Minibinder design against a Gemmatimonadota phosphatase-domain protein

The target was a tyrosine-specific protein phosphatase domain-containing protein from unclassified Gemmatimonadota.

Target sequence: MVLVDQLLDGWLGRRAPVRAAWDTWLRVRNEWAGNRPTEVESGCWIGAVPSQRRWRALEAAGVTHMVSLVGESSPPSWLASAAAVLWLPVSDRAGPALAQLRAGVEFLDAARAANRRVLVFCGSGSGRAPTLYAAWLIARDGVTPAAAIERLHDRRAIVAPTPRQLAALESWANVATDWPYSLKRRGRTVC

Starting minibinder, 65 residues: MSDYKVEVKVERNPKRIEVQISIYDKDDLDNPTFAYIFFFTPKELEEDYEAVKELVEFFKRRYRR

The site was a largely hydrophobic target strand, A84 to L88, with its neighbouring loops and helices. The binder's third strand lay alongside it, with binder A35, I37 and F39 making backbone hydrogen bonds to target W87, V85 and A83, respectively. All structures and binding effects here were computed, and none was measured in an experiment.

Round 1. Scoring R16M+F39L predicted poorer binding than for the starting design. Binder R16, on the second strand, had only grazed target A80 to A82, and methionine found no lasting contact. L39 still rested against target A80 but lost the backbone bond to A83, and the binder shifted. The aromatic ring may have helped seat this end of the strand, although the two replacements were not separated.

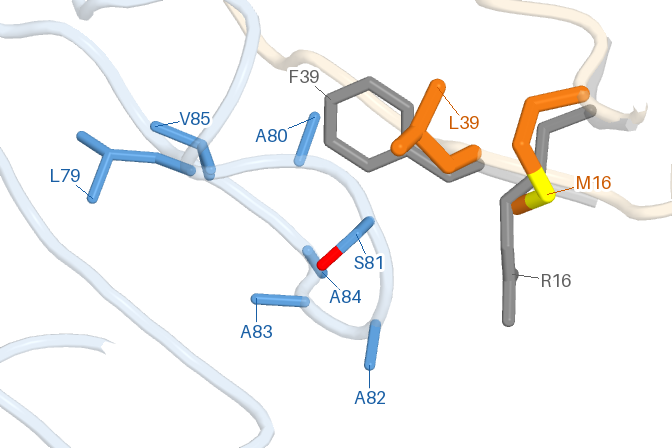
F39L+R16M near target L79 to V85, with old side chains in gray, new ones in orange and target residues in blue. These views use one predicted model apiece and draw its polar contacts as dashes; the text counts only contacts that most of the models share.

Round 2. For Y4R+R16N, the predicted affinity read roughly flat, and the starting design was retained. Position 4, on the binder's first strand, only brushed target A99 as either residue. The short amide of N16 made a hydrogen bond to the backbone of target A80, but the pair brought no net benefit.

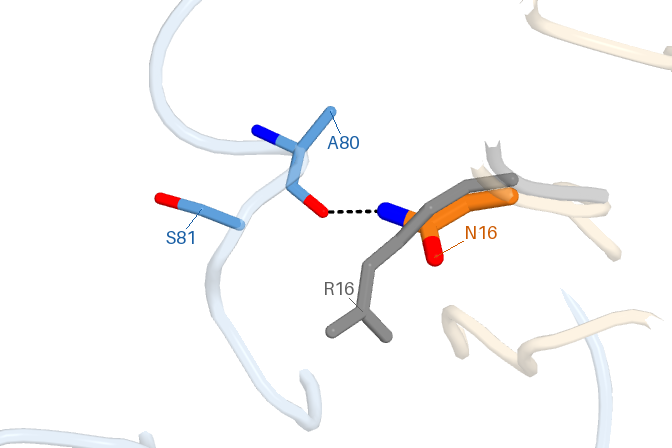
R16N beside target A80 and S81, with the old binder laid onto the new pose.

Round 3. My read on Y4F+A35L+F58W was a predicted loss in affinity. Binder F4 remained marginal at target A99, while W58, on the second helix, newly reached target C191. L35 kept alanine's backbone bond and packing with target W87. As the pose moved, binder F39 gained target V85, but I37 lost its packing against P75 and V85, and binder P32 left W87. The added bulk may have displaced the strand.

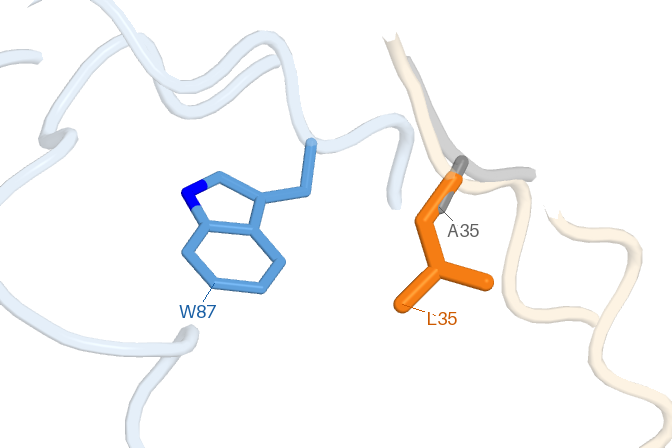
A35L against target W87.

Round 4. With F59K+R62V in the binder, affinity was expected to hold about steady. Both positions lay on the second helix, where 59 had no stable target contact before or after. V62 gave up the salt bridge to target E106, while binder R16 gained a hydrogen bond to the backbone of target A82. Either the bridge contributed little or other changes offset its loss. Neither replacement was kept.

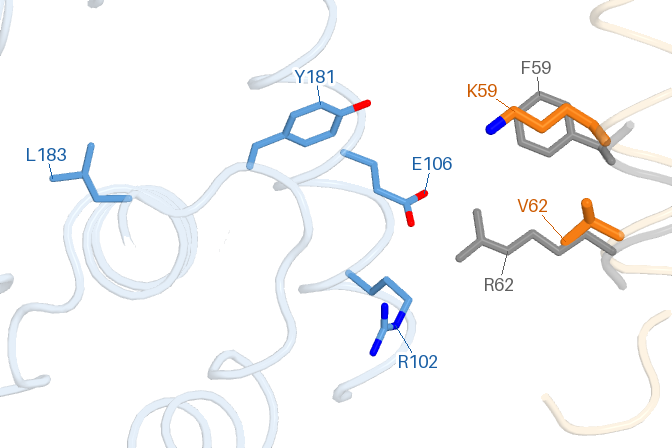
R62V+F59K with target R102, E106, Y181 and L183.

Round 5. Scoring F38W+D48E predicted essentially unchanged binding. On the pairing strand, W38 covered target A84 as phenylalanine had, so the larger ring found no new partner. Binder loop position 48 stayed out of contact. A shift brought binder P32 against target P89, without evident benefit.

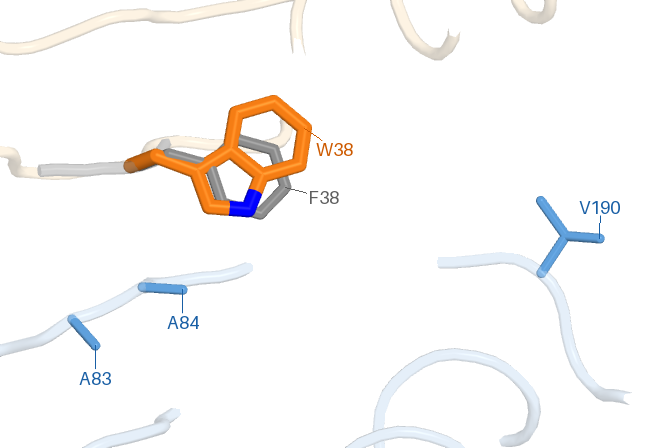
F38W near target A83, A84 and V190.

Round 6. For F38W+F58M, the computed affinity came out about level. W38 again lay against target A84, and helix position 58 made no lasting contact in either form. Together with round 5, this suggested that position 38 tolerated a bigger aromatic without profiting from it.

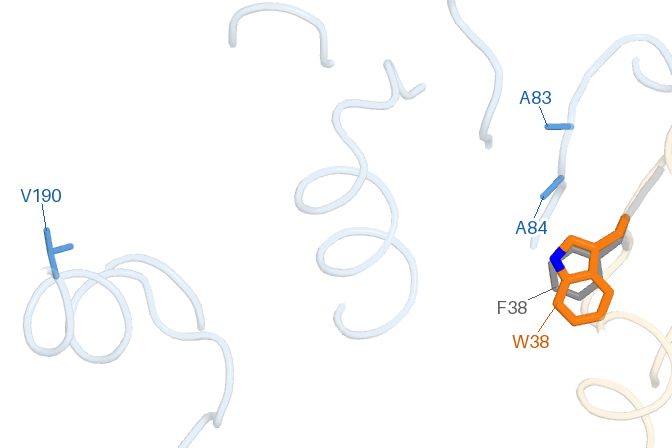
F38W alongside target A83, A84 and V190.

Round 7. I read F38M+F39R+R62H as a large loss in predicted affinity. M38 let go of target A84, R39 stayed against A80 but lost the backbone bond to A83, and H62 lost the salt bridge to E106. Binder P32 gained target P89. Because losing the bridge had been tolerated in round 4, exchanging two neighbouring rings for flexible side chains seemed the likelier cause.

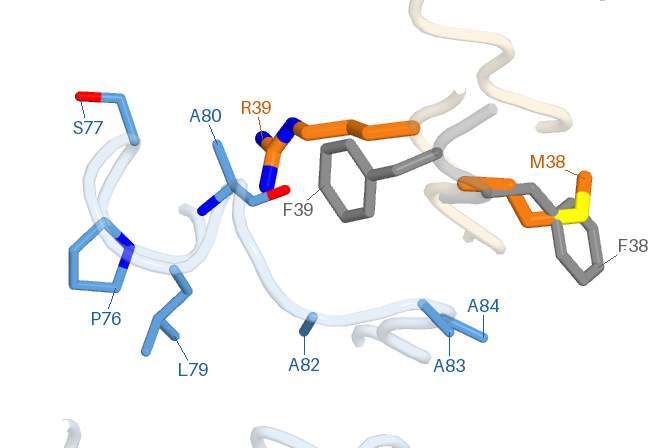
F39R+F38M among target L79, A80, A82, A83 and A84.

Round 8. With Y36R+F39I+F59I in the binder, affinity was expected to fall sharply. Binder Y36 had lain against target L86 and F107, F39 had held the end of the strand, and F59 had been outside the interface. The variant could not be placed reliably, so its contacts were unknown. A charge facing that hydrophobic patch was one plausible problem, alongside the removal of two phenylalanines.

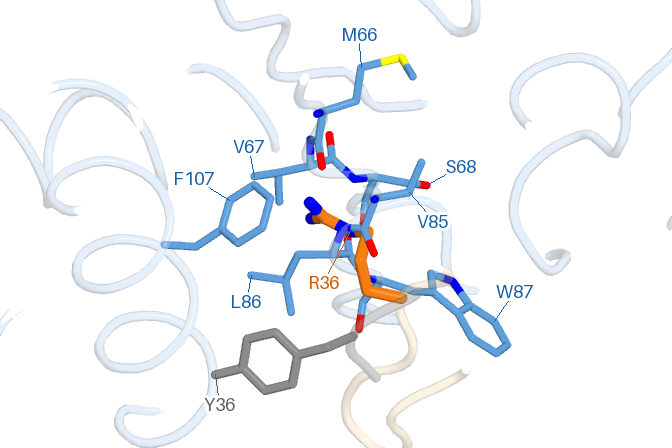
Y36R near target L86 and F107, with the variant laid onto the earlier design's pose.

Round 9. Scoring F39L+F40W+A51L predicted much poorer binding. As in round 1, L39 kept target A80 but lost the backbone bond to A83. Neither strand position 40 nor helix position 51 engaged the target before or after, so the contacts did not explain why this drop was larger.

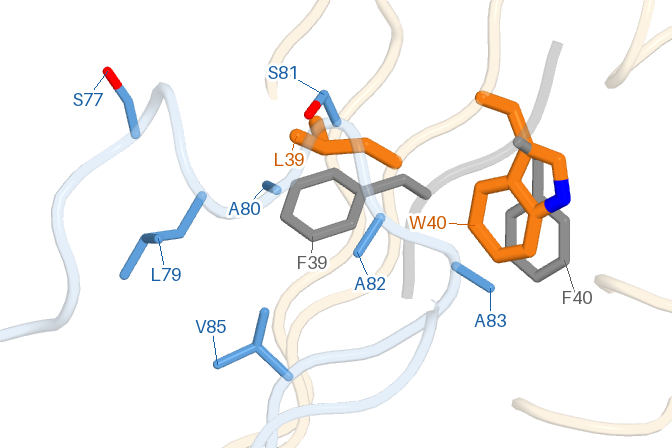
F39L+F40W near target A80, A82, A83 and V85.

Round 10. For N31L+F40E+R62Y, the predicted affinity went down. In a binder loop, L31 newly met target W87 and P89, and P32 also reached P89. Y62 traded the salt bridge for a hydrogen bond to target R102 and packing against R102 and W179. E40 made no stable contact, though glutamate might have weakened the binder's strand. The added contacts were not enough, and the starting design remained the best design so far.

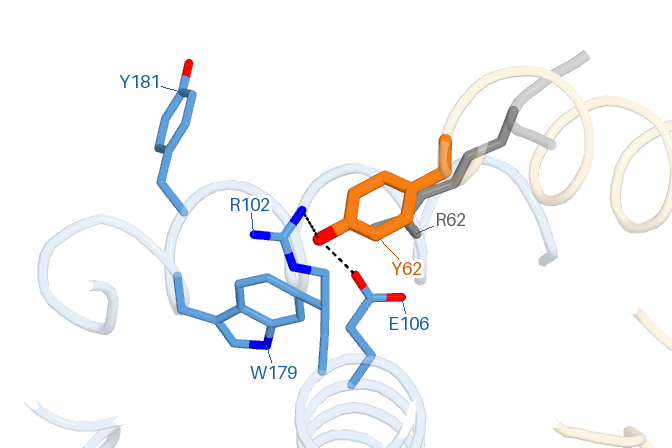
R62Y with target R102, E106, W179 and Y181.

Round 11. My read on R16N+A35V was a predicted gain in affinity, and this became the best design so far. N16 again bonded to the backbone of target A80. V35 preserved the backbone bond and packing with target W87, while binder P32 slipped off that residue. Valine favors strands and offers more hydrophobic surface than alanine. The flat result with R16N in round 2 pointed toward valine or the combination, but A35V was never tried alone.

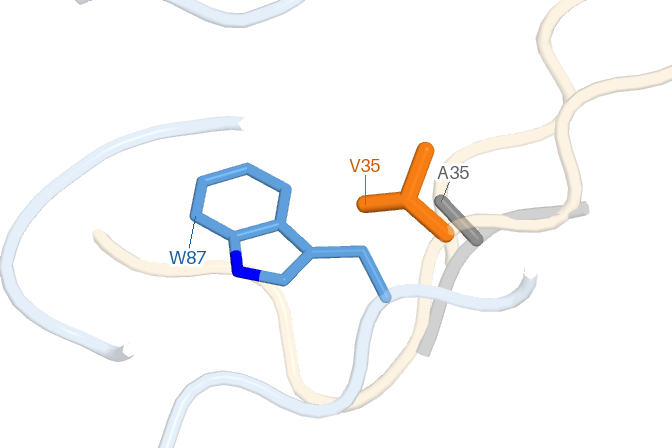
A35V against target W87, with the old binder laid onto the new pose.

Round 12. With V10L+V35F added to that design, affinity was expected to fall, and neither was kept. Position 10, on the first strand, had no lasting target contact. F35 retained its interactions with target W87 and also reached P89, but the pose moved. Like leucine in round 3, it may have been too bulky for good strand pairing, although both came with other replacements.

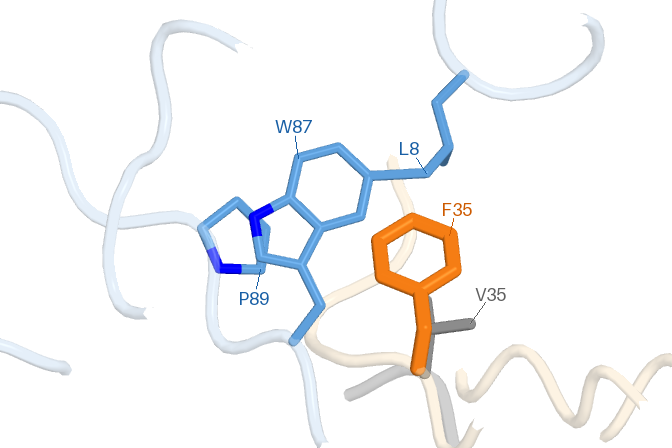
V35F near target L8, W87 and P89, with the old binder laid onto the new pose.

Round 13. Scoring E11L+Y36F predicted little change in binding, so the round 11 design stood. In that design, binder Y36 touched only target L86, whereas F36, lacking the hydroxyl, touched both L86 and F107. First-strand position 11 stayed out of contact. The less polar ring appeared to suit the patch, but the pair gave no clear advantage.

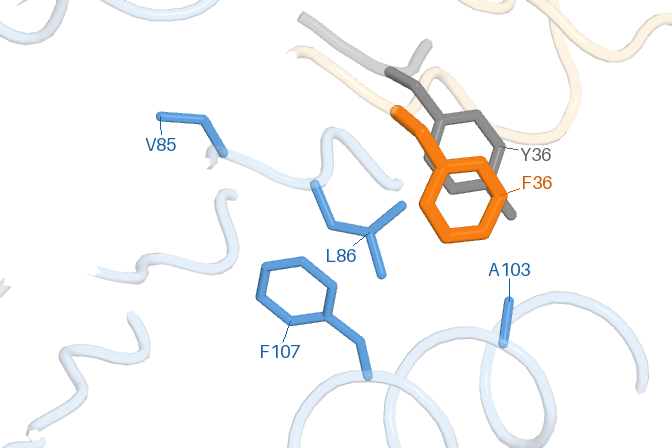
Y36F among target V85, L86, A103 and F107.

Round 14. For Y36F+I37Y+F38Y, the predicted affinity went up, and all three were carried forward. F36 again added target F107 to L86. Y37 kept isoleucine's packing against target P75 and V85 and its backbone bond to V85, while Y38 stayed on A84. The row of rings may have covered this surface more fully, but no single replacement could be credited.

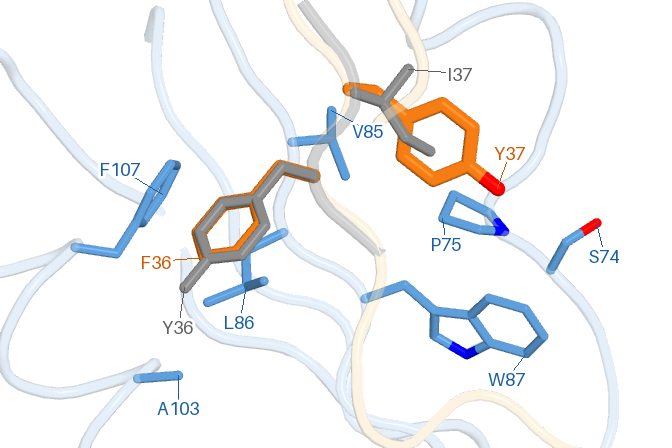
I37Y+Y36F with target P75, V85, L86 and F107.

Round 15. I read Y37I+F39Y+E50D as making no real difference to predicted affinity, and it was set aside. I37 held target V85 but lost P75, and helix position 50 remained outside the interface. Y39 preserved the packing against target A80, A82 and A83 and the backbone bond to A83. This suggested that either ring served at 39, and that tyrosine at 37 was not essential.

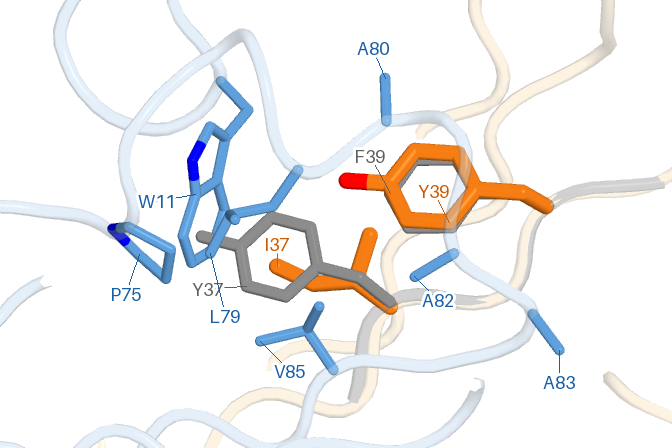
F39Y+Y37I near target P75, A80, A82, A83 and V85, with the old binder laid onto the new pose.

The overall best design came from round 14 and carried R16N+A35V+Y36F+I37Y+F38Y. It was predicted to bind far better than the start, with a confidently modelled interface.

Final sequence: MSDYKVEVKVERNPKNIEVQISIYDKDDLDNPTFVFYYFFTPKELEEDYEAVKELVEFFKRRYRR

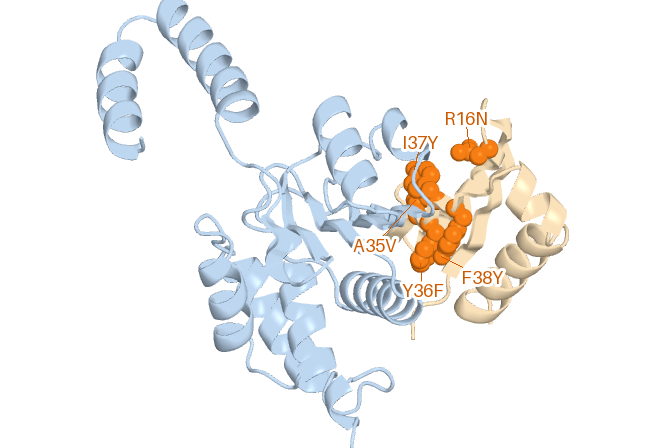
The final complex, with the target in pale blue, the binder in pale orange and side chains that differ from the start as orange spheres.

The predictions favored a binder strand spanning positions 33 to 39, with backbone bonds from 35, 37 and 39 to target W87, V85 and A83. Binder T33 and F34, never varied, together covered target L88, A99, Q100 and A103. The preferred side chains were a compact valine at 35, an aromatic at 36 facing target L86 and F107, tyrosine or isoleucine at 37, an aromatic at 38 over target A84, and phenylalanine or tyrosine at 39. At the edges, binder N16 bonded to the backbone of target A80, and binder R62 formed an apparently dispensable salt bridge with target E106. The predictions disfavored designs with bulky residues at 35, arginine at 36, or non-aromatic residues at 38 or 39, although each was tested only alongside other replacements.